# Mutations in a nanobody directed at the FtsQ POTRA domain

The nanobody covered a helix, the loop following it and part of a neighboring strand on the POTRA domain of the cell division protein FtsQ from Mycobacteroides abscessus. Structures and outcomes were computed rather than measured, with each change in binding reflecting how a prediction judged the variant's interface.

Target sequence: MSVRQTVVTGTGVVTQEDVLGALSIPKGTRLLQIDTAAAADRVASIRRVASARVQCEYPSTLRVTIVER

Starting nanobody: EVQLVESGGGLVQPGGSLRLSCAASGFTSDKYVDYWVRQAPGKGLEWVATITSRGGNTYYVDSVKGRFTISRDNAKKSLYLQMNSLRAEDTAVYYCARWDFPGNVVYFDGPYGYYRGQGTLVTVSS

Structure prediction before any mutation:
Amino acid sequence: MSVRQTVVTGTGVVTQEDVLGALSIPKGTRLLQIDTAAAADRVASIRRVASARVQCEYPSTLRVTIVER
Amino acid sequence: EVQLVESGGGLVQPGGSLRLSCAASGFTSDKYVDYWVRQAPGKGLEWVATITSRGGNTYYVDSVKGRFTISRDNAKKSLYLQMNSLRAEDTAVYYCARWDFPGNVVYFDGPYGYYRGQGTLVTVSS
């Protein structure tokens, strides 16, 4: 299954654009090939992000949850 | 109607350079993420580089770091990929893509939100 939908939650000062950019997982990326821990680390590297969680939700959703500092 | 049109592909020798362009038209949102992706003969699609519309943050796949540069000219509504020190393994059809999200929730079912151009062929060969 490939990513057809990305849902980003917890944004405020950090924008969805910033999160999607740091995530760098375009539509059509195969779910089984996503290293969600590495993706979460990239998103958490955004200065104003305290923590990030990246979850693959069957069948085609990538969920990104952030907590801002 | 939204459109992404790639250009600048061609035949180039190993070690050479090439600049790809992507013209964007019809987009009204100022919030988007642009990508270069490529597909080598007989292989799947590989992400190459990302640039955000705000702030100009850039990200690269490890195999192209230090050799490729993604950039954008907002006045010309154009995305670029400068490719230096080209190698045979860079041979591929290169596509620009845009994730366009005017709201807080990003859904990509159907034609909304994500667009990809027709591609431009880059061949790196002696």

Residues were numbered sequentially along each chain, without an antibody scheme. Initially, the binder's CDR2 gathered around target Glu17 and Gly21 on the helix, while binder Tyr35, Trp47 and Tyr114 surrounded target Pro26 in the loop. Each variant was made from, and compared with, the incumbent, the best design up to that point.

## V105S

V105S, in CDR3, came out ahead of the starting design in the prediction and became the incumbent. Both valine and the smaller, polar serine only grazed target Gln16, so the contacts did not explain the gain.

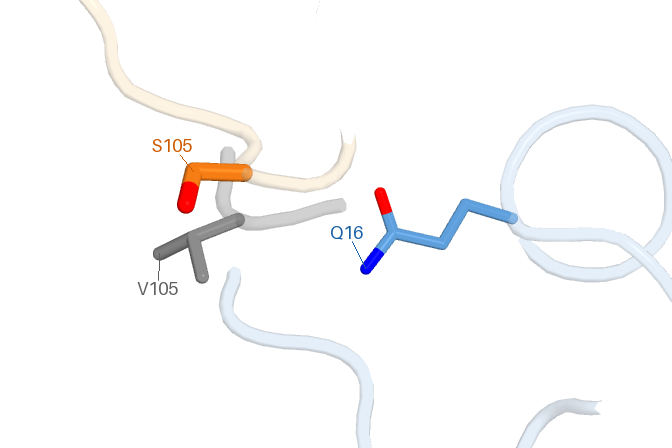
V105S beside target Gln16, with the old side chain gray, the new one orange and the target blue. These views use one predicted model apiece and draw its polar contacts as dashes; a bond that most other predictions lack is treated as absent in the text.

## R54Y

The CDR2 mutation R54Y fell behind in the prediction and was dropped. Tyrosine kept the packing and backbone hydrogen bond with target Glu17 but, being uncharged, could not reproduce arginine's salt bridge. Binder Trp99 also lost contact with target Leu20, so the cost may not have come from charge alone.

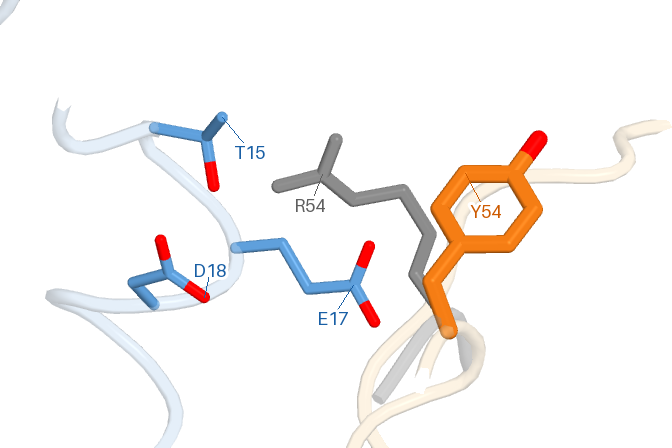
R54Y with target Thr15, Glu17 and Asp18.

## F101V, S105V, V106A and F108Y

Together, the CDR3 mutations F101V, S105V, V106A and F108Y came out ahead and were carried forward, restoring valine at position 105. Binder Val101 lay against target Gln16 and Glu17, where phenylalanine had met Glu17 and Leu20. Binder positions 105 and 108 remained marginal, but position 106, previously peripheral too, gained a hydrogen bond between its backbone and that of target Val8. The smaller alanine may have let CDR3 approach the strand, although no mutation was isolated.

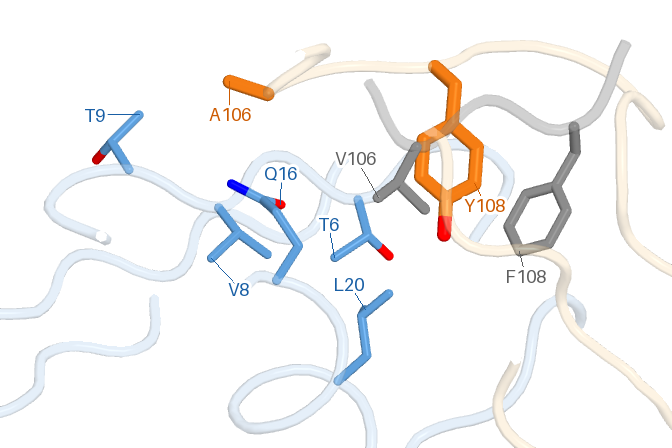
F108Y and V106A near target Thr6, Val8, Gln16 and Leu20, with the old binder laid onto the new pose.

## T50S and G110K

Pairing T50S in CDR2 with G110K in CDR3 put the variant far behind in the prediction. Binder Ser50 retained the hydrogen bond to target Ser24 but, lacking threonine's methyl group, no longer rested on Gly21. Binder Lys110 found no stable partner, whereas glycine's backbone had bonded to target Lys27. Backbone bonds to target Glu17 and Val8 also disappeared. Either mutation could have been responsible, and neither was kept.

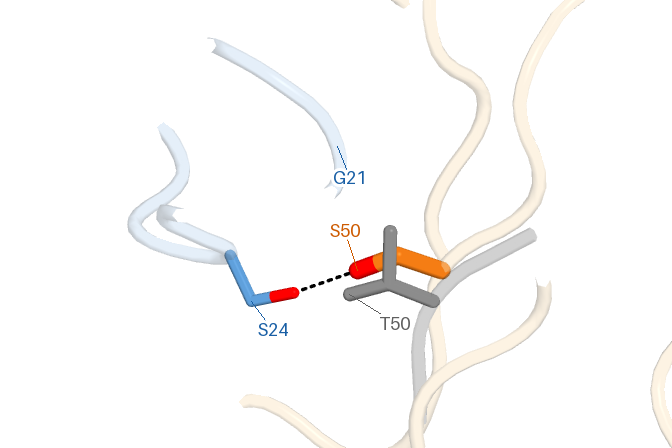
T50S with target Gly21 and Ser24.

## V101Q

With V101Q in CDR3, the design came out behind the incumbent. Valine had packed against target Gln16 and Glu17, while glutamine made no lasting contact, and binder Ala106 lost its bond to target Val8. A compact, nonpolar side chain probably sat against the helix more readily than a flexible, polar one.

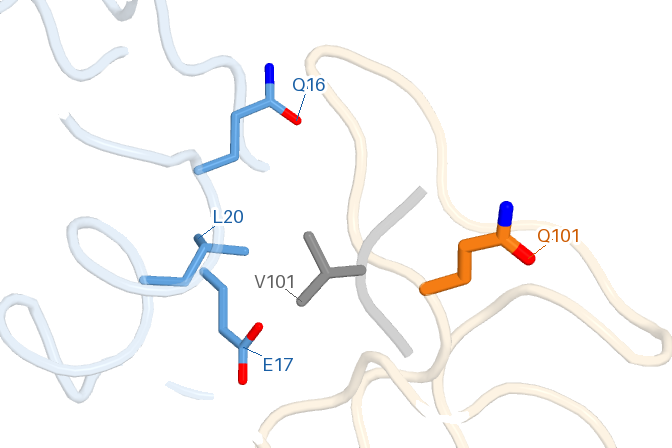
V101Q with target Gln16, Glu17 and Leu20.

## T52Q

The prediction placed T52Q, in CDR2, behind the incumbent. Glutamine preserved threonine's contact with target Glu17, reached Gly21 and added a hydrogen bond to Asp18. These extra contacts did not account for the setback; the cost of ordering and desolvating a longer side chain may have outweighed them.

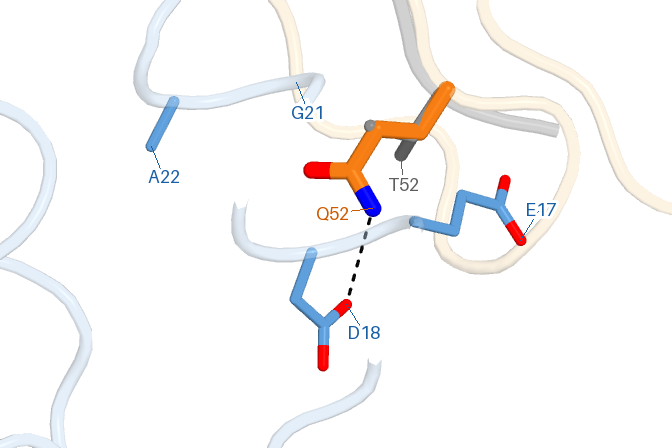
T52Q among target Glu17, Asp18, Gly21 and Ala22.

## Y35V and Y114Q

Y35V in CDR1, combined with Y114Q in CDR3, came out far behind and was discarded. Both tyrosines had rested on target Pro26, and binder Tyr114 also on target Lys27. The variant could not be placed reliably, leaving its contacts unknown. Aromatic faces pack well against proline rings, so removing two at once plausibly dismantled an anchor.

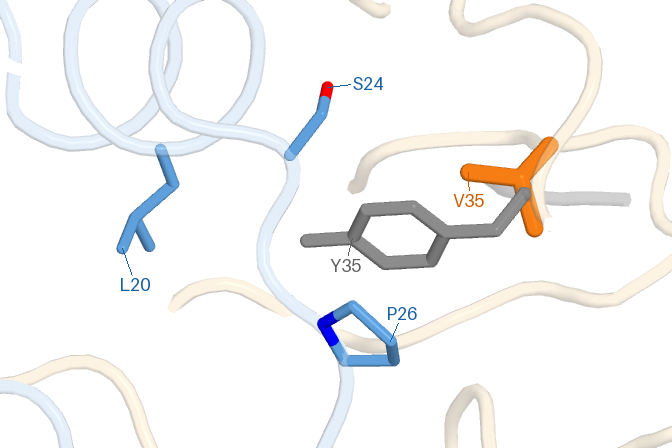
Y35V with target Leu20, Ser24 and Pro26.

## Y107T and G110Y

The CDR3 pair Y107T and G110Y moved ahead in the prediction, giving a new incumbent. Binder position 107 traded contacts with target Gln5 and Val7 for one with Thr9. In place of glycine's backbone bond to target Lys27, binder Tyr110 paired its backbone with target Thr6, packed against Thr6, Val8, Gln16 and Leu20, and hydrogen-bonded to Gln16. Filling this space between strand and helix may have outweighed the loss of binder Ala106's bond to target Val8, although the mutations were not tested separately.

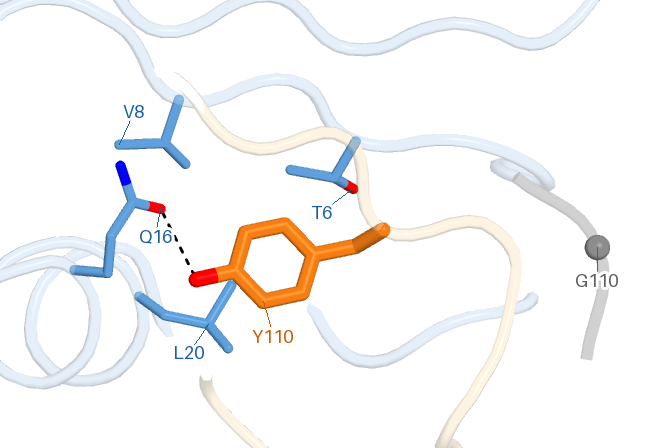
G110Y with target Thr6, Val8, Gln16 and Leu20, the old binder superimposed on the new pose.

## W99L, V105S, T107E and Y114F

A variant carrying W99L, V105S, T107E and Y114F, all in CDR3, finished behind the incumbent. Binder Leu99 kept tryptophan's contact with target Leu20 but did not reach Pro26 or Lys27. Binder Ser105 lost the backbone bond to target Thr11 and only brushed Gln16. Binder Glu107 lay on target Val7 instead of Thr9, while binder Phe114 preserved the packing on target Pro26 and Lys27. The losses at positions 99 and 105 were plausible but unproven causes.

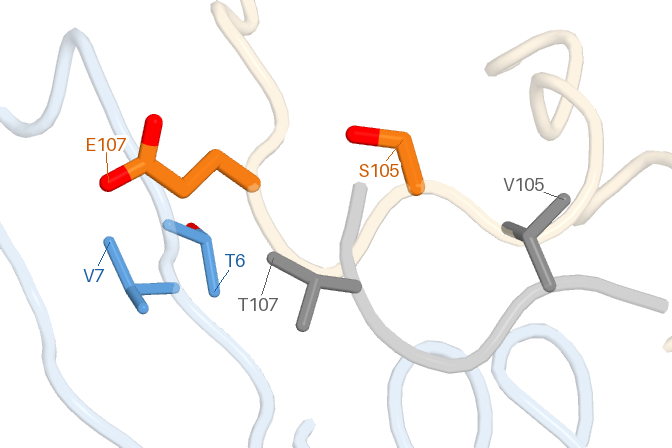
T107E and V105S with target Thr6 and Val7, the old binder overlaid on the new pose.

## G103D and P111D

Introducing G103D and P111D into CDR3 brought the design out ahead in the prediction, and both were retained. Binder position 103 stayed at the fringe near target Gln16. Binder Asp111 replaced proline's backbone bond to target Lys27 with salt bridges to Arg4 and Lys27. Matching this basic patch was a likely benefit, though a role for binder Asp103 could not be excluded.

CDR3 also sat differently in this model. Binder Tyr108 occupied the site on target Val8, Gln16 and Leu20, binder Tyr110 lay between target residues 3–6 and 25–27, and binder Trp99 lost its packing on target Leu20 and Pro26.

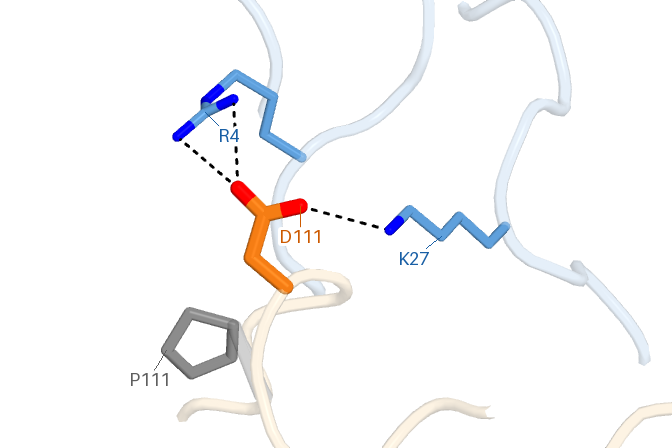
P111D with target Arg4 and Lys27, the old binder laid onto the new pose.

## Y114E

Y114E, in CDR3, came out far behind the new incumbent. Glutamate still packed against target Lys27 and hydrogen-bonded to its backbone, but tyrosine's contact with target Pro26 was gone. Because the hydrogen bond survived, the ring's cover of the proline appeared to be what mattered, perhaps compounded by the cost of placing a charge there.

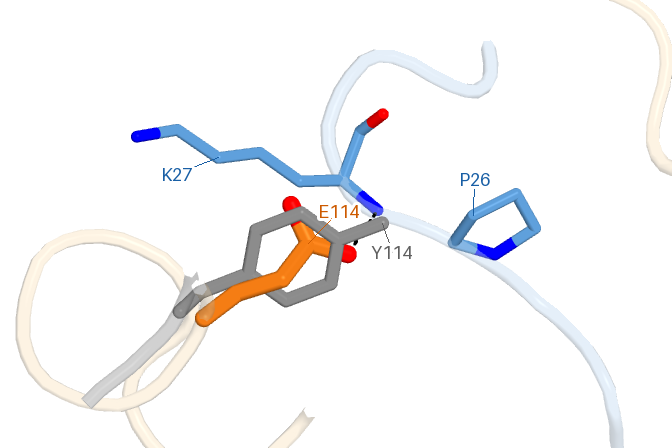
Y114E beside target Pro26 and Lys27.

## D109Y and Y114D

The prediction left the CDR3 combination of D109Y and Y114D far behind. Binder position 109 only skimmed target Arg4 and Gln5 with either side chain. Binder Asp114 touched target Lys27 but lost both the bond to its backbone and the packing on Pro26, and binder Ala106 no longer paired with target Val8. The resemblance to Y114E suggested that the missing ring was the main problem.

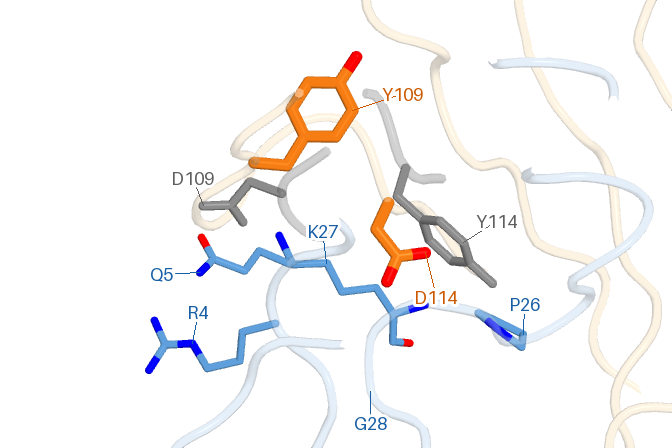
Y114D and D109Y with target Arg4, Gln5, Pro26, Lys27 and Gly28.

## R54H

R54H, in CDR2, came out about level with the incumbent and was not adopted. Histidine kept the backbone bond to target Glu17 and exchanged arginine's packing for another hydrogen bond to that residue. Arginine had formed no salt bridge in this incumbent, which may explain why it was replaceable here.

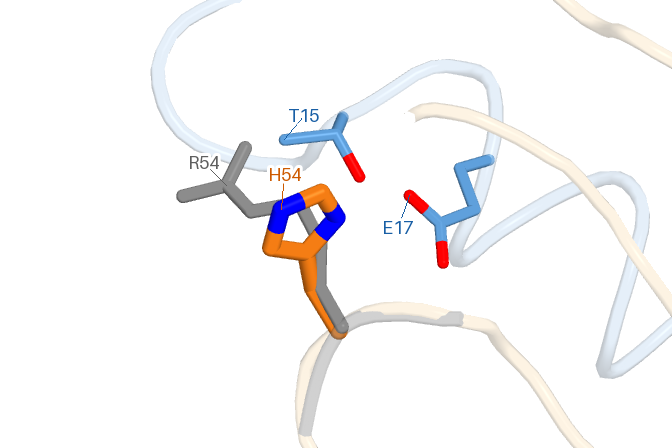
R54H near target Thr15 and Glu17.

## V105S

In the remodelled CDR3, V105S made no appreciable difference to the prediction, and valine stayed. Either residue bonded to target Gln16 through its backbone, an interaction that needs no particular side chain. Binder Arg54 regained its salt bridge with target Glu17, while binder Tyr108 lost contact with target Val8. Serine's earlier advantage thus seemed to depend on the surrounding loop.

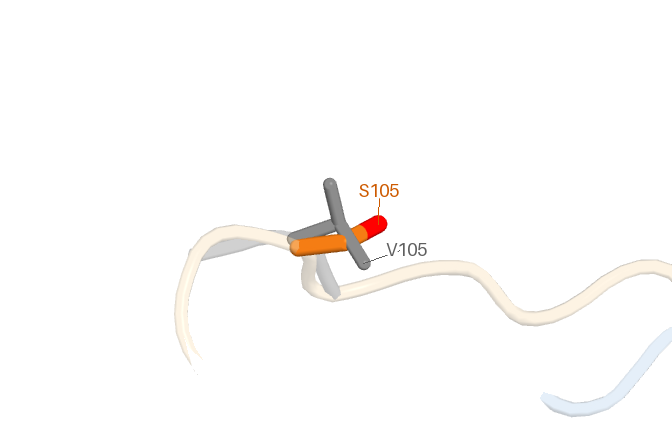
V105S, with no target residue close enough to be drawn.

## W99L and V105S

When W99L accompanied V105S in CDR3, the variant fell behind. Binder Ser105 kept the backbone bond to target Gln16, and since that mutation alone had been neutral, the loss pointed to W99L. Leucine packed against target Leu20, which tryptophan had only grazed, yet binder Tyr110 lost packing on target Gln5 and Ile25. The bulky indole may have helped indirectly, by supporting the shape of CDR3.

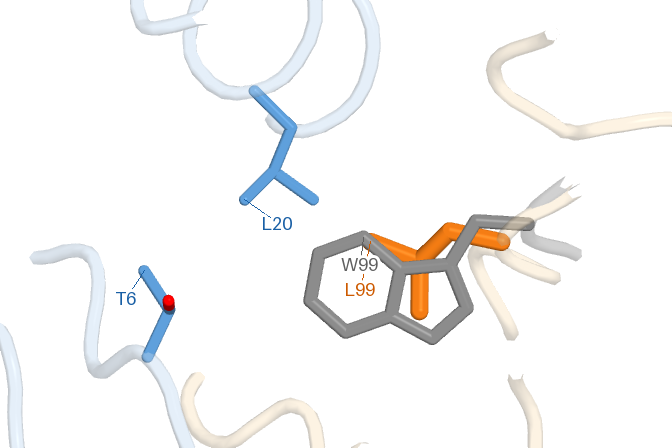
W99L with target Thr6 and Leu20.

## Y110R

The CDR3 mutation Y110R ended far behind in the prediction and was rejected. Arginine kept tyrosine's hydrogen bonds to target Arg4, Thr6 and Ile25 and added one to the backbone of Pro26, but no longer packed against Gln5 or Pro26. The site apparently preferred a flat, neutral ring, and a positive charge near target Arg4 and Lys27 was probably unfavorable.

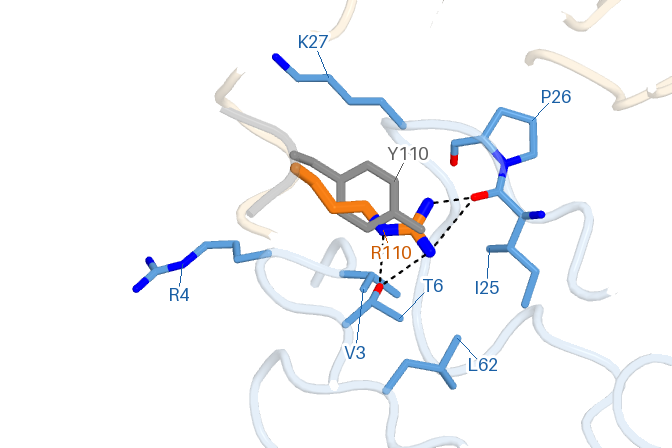
Y110R among target Val3, Arg4, Thr6, Ile25, Pro26 and Lys27.

## The final design and the target's preferences

The best design was the incumbent established by G103D and P111D, which came out far ahead of the start and had a confidently predicted interface. It carried F101V, G103D, V106A, Y107T, F108Y, G110Y and P111D, all in CDR3.

Final nanobody: EVQLVESGGGLVQPGGSLRLSCAASGFTSDKYVDYWVRQAPGKGLEWVATITSRGGNTYYVDSVKGRFTISRDNAKKSLYLQMNSLRAEDTAVYYCARWDVPDNVATYDYDYGYYRGQGTLVTVSS

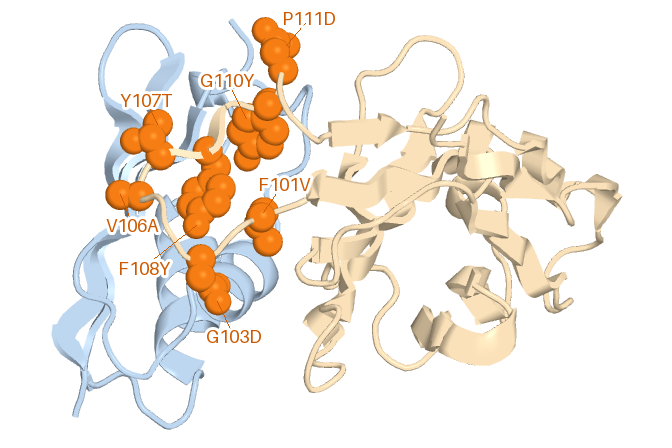
The final complex, with the target pale blue, the binder pale orange and side chains that differ from the start as orange spheres.

The predictions favored aromatic side chains around target Pro26, supplied by binder Tyr35, Trp47, Tyr110 and Tyr114, with the clearest evidence at positions 110 and 114. The favored design also set an acidic residue at binder position 111 against target Arg4 and Lys27, and paired the backbones of binder Ala106, Tyr108 and Tyr110 with target Val8, Thr6 and Arg4. Along the target helix, it used the compact binder residues Thr50, Thr52 and Val101. Tryptophan was preferred at binder position 99 despite little direct contact, whereas position 54 tolerated histidine and position 105 serine.

The changes to avoid in the binder, according to the predictions, were charged replacements for the rings at 110 and 114, glutamine at 52 or 101, tyrosine at 54 and leucine at 99. Keeping or adding hydrogen bonds did not make up for lost aromatic packing around the target's proline.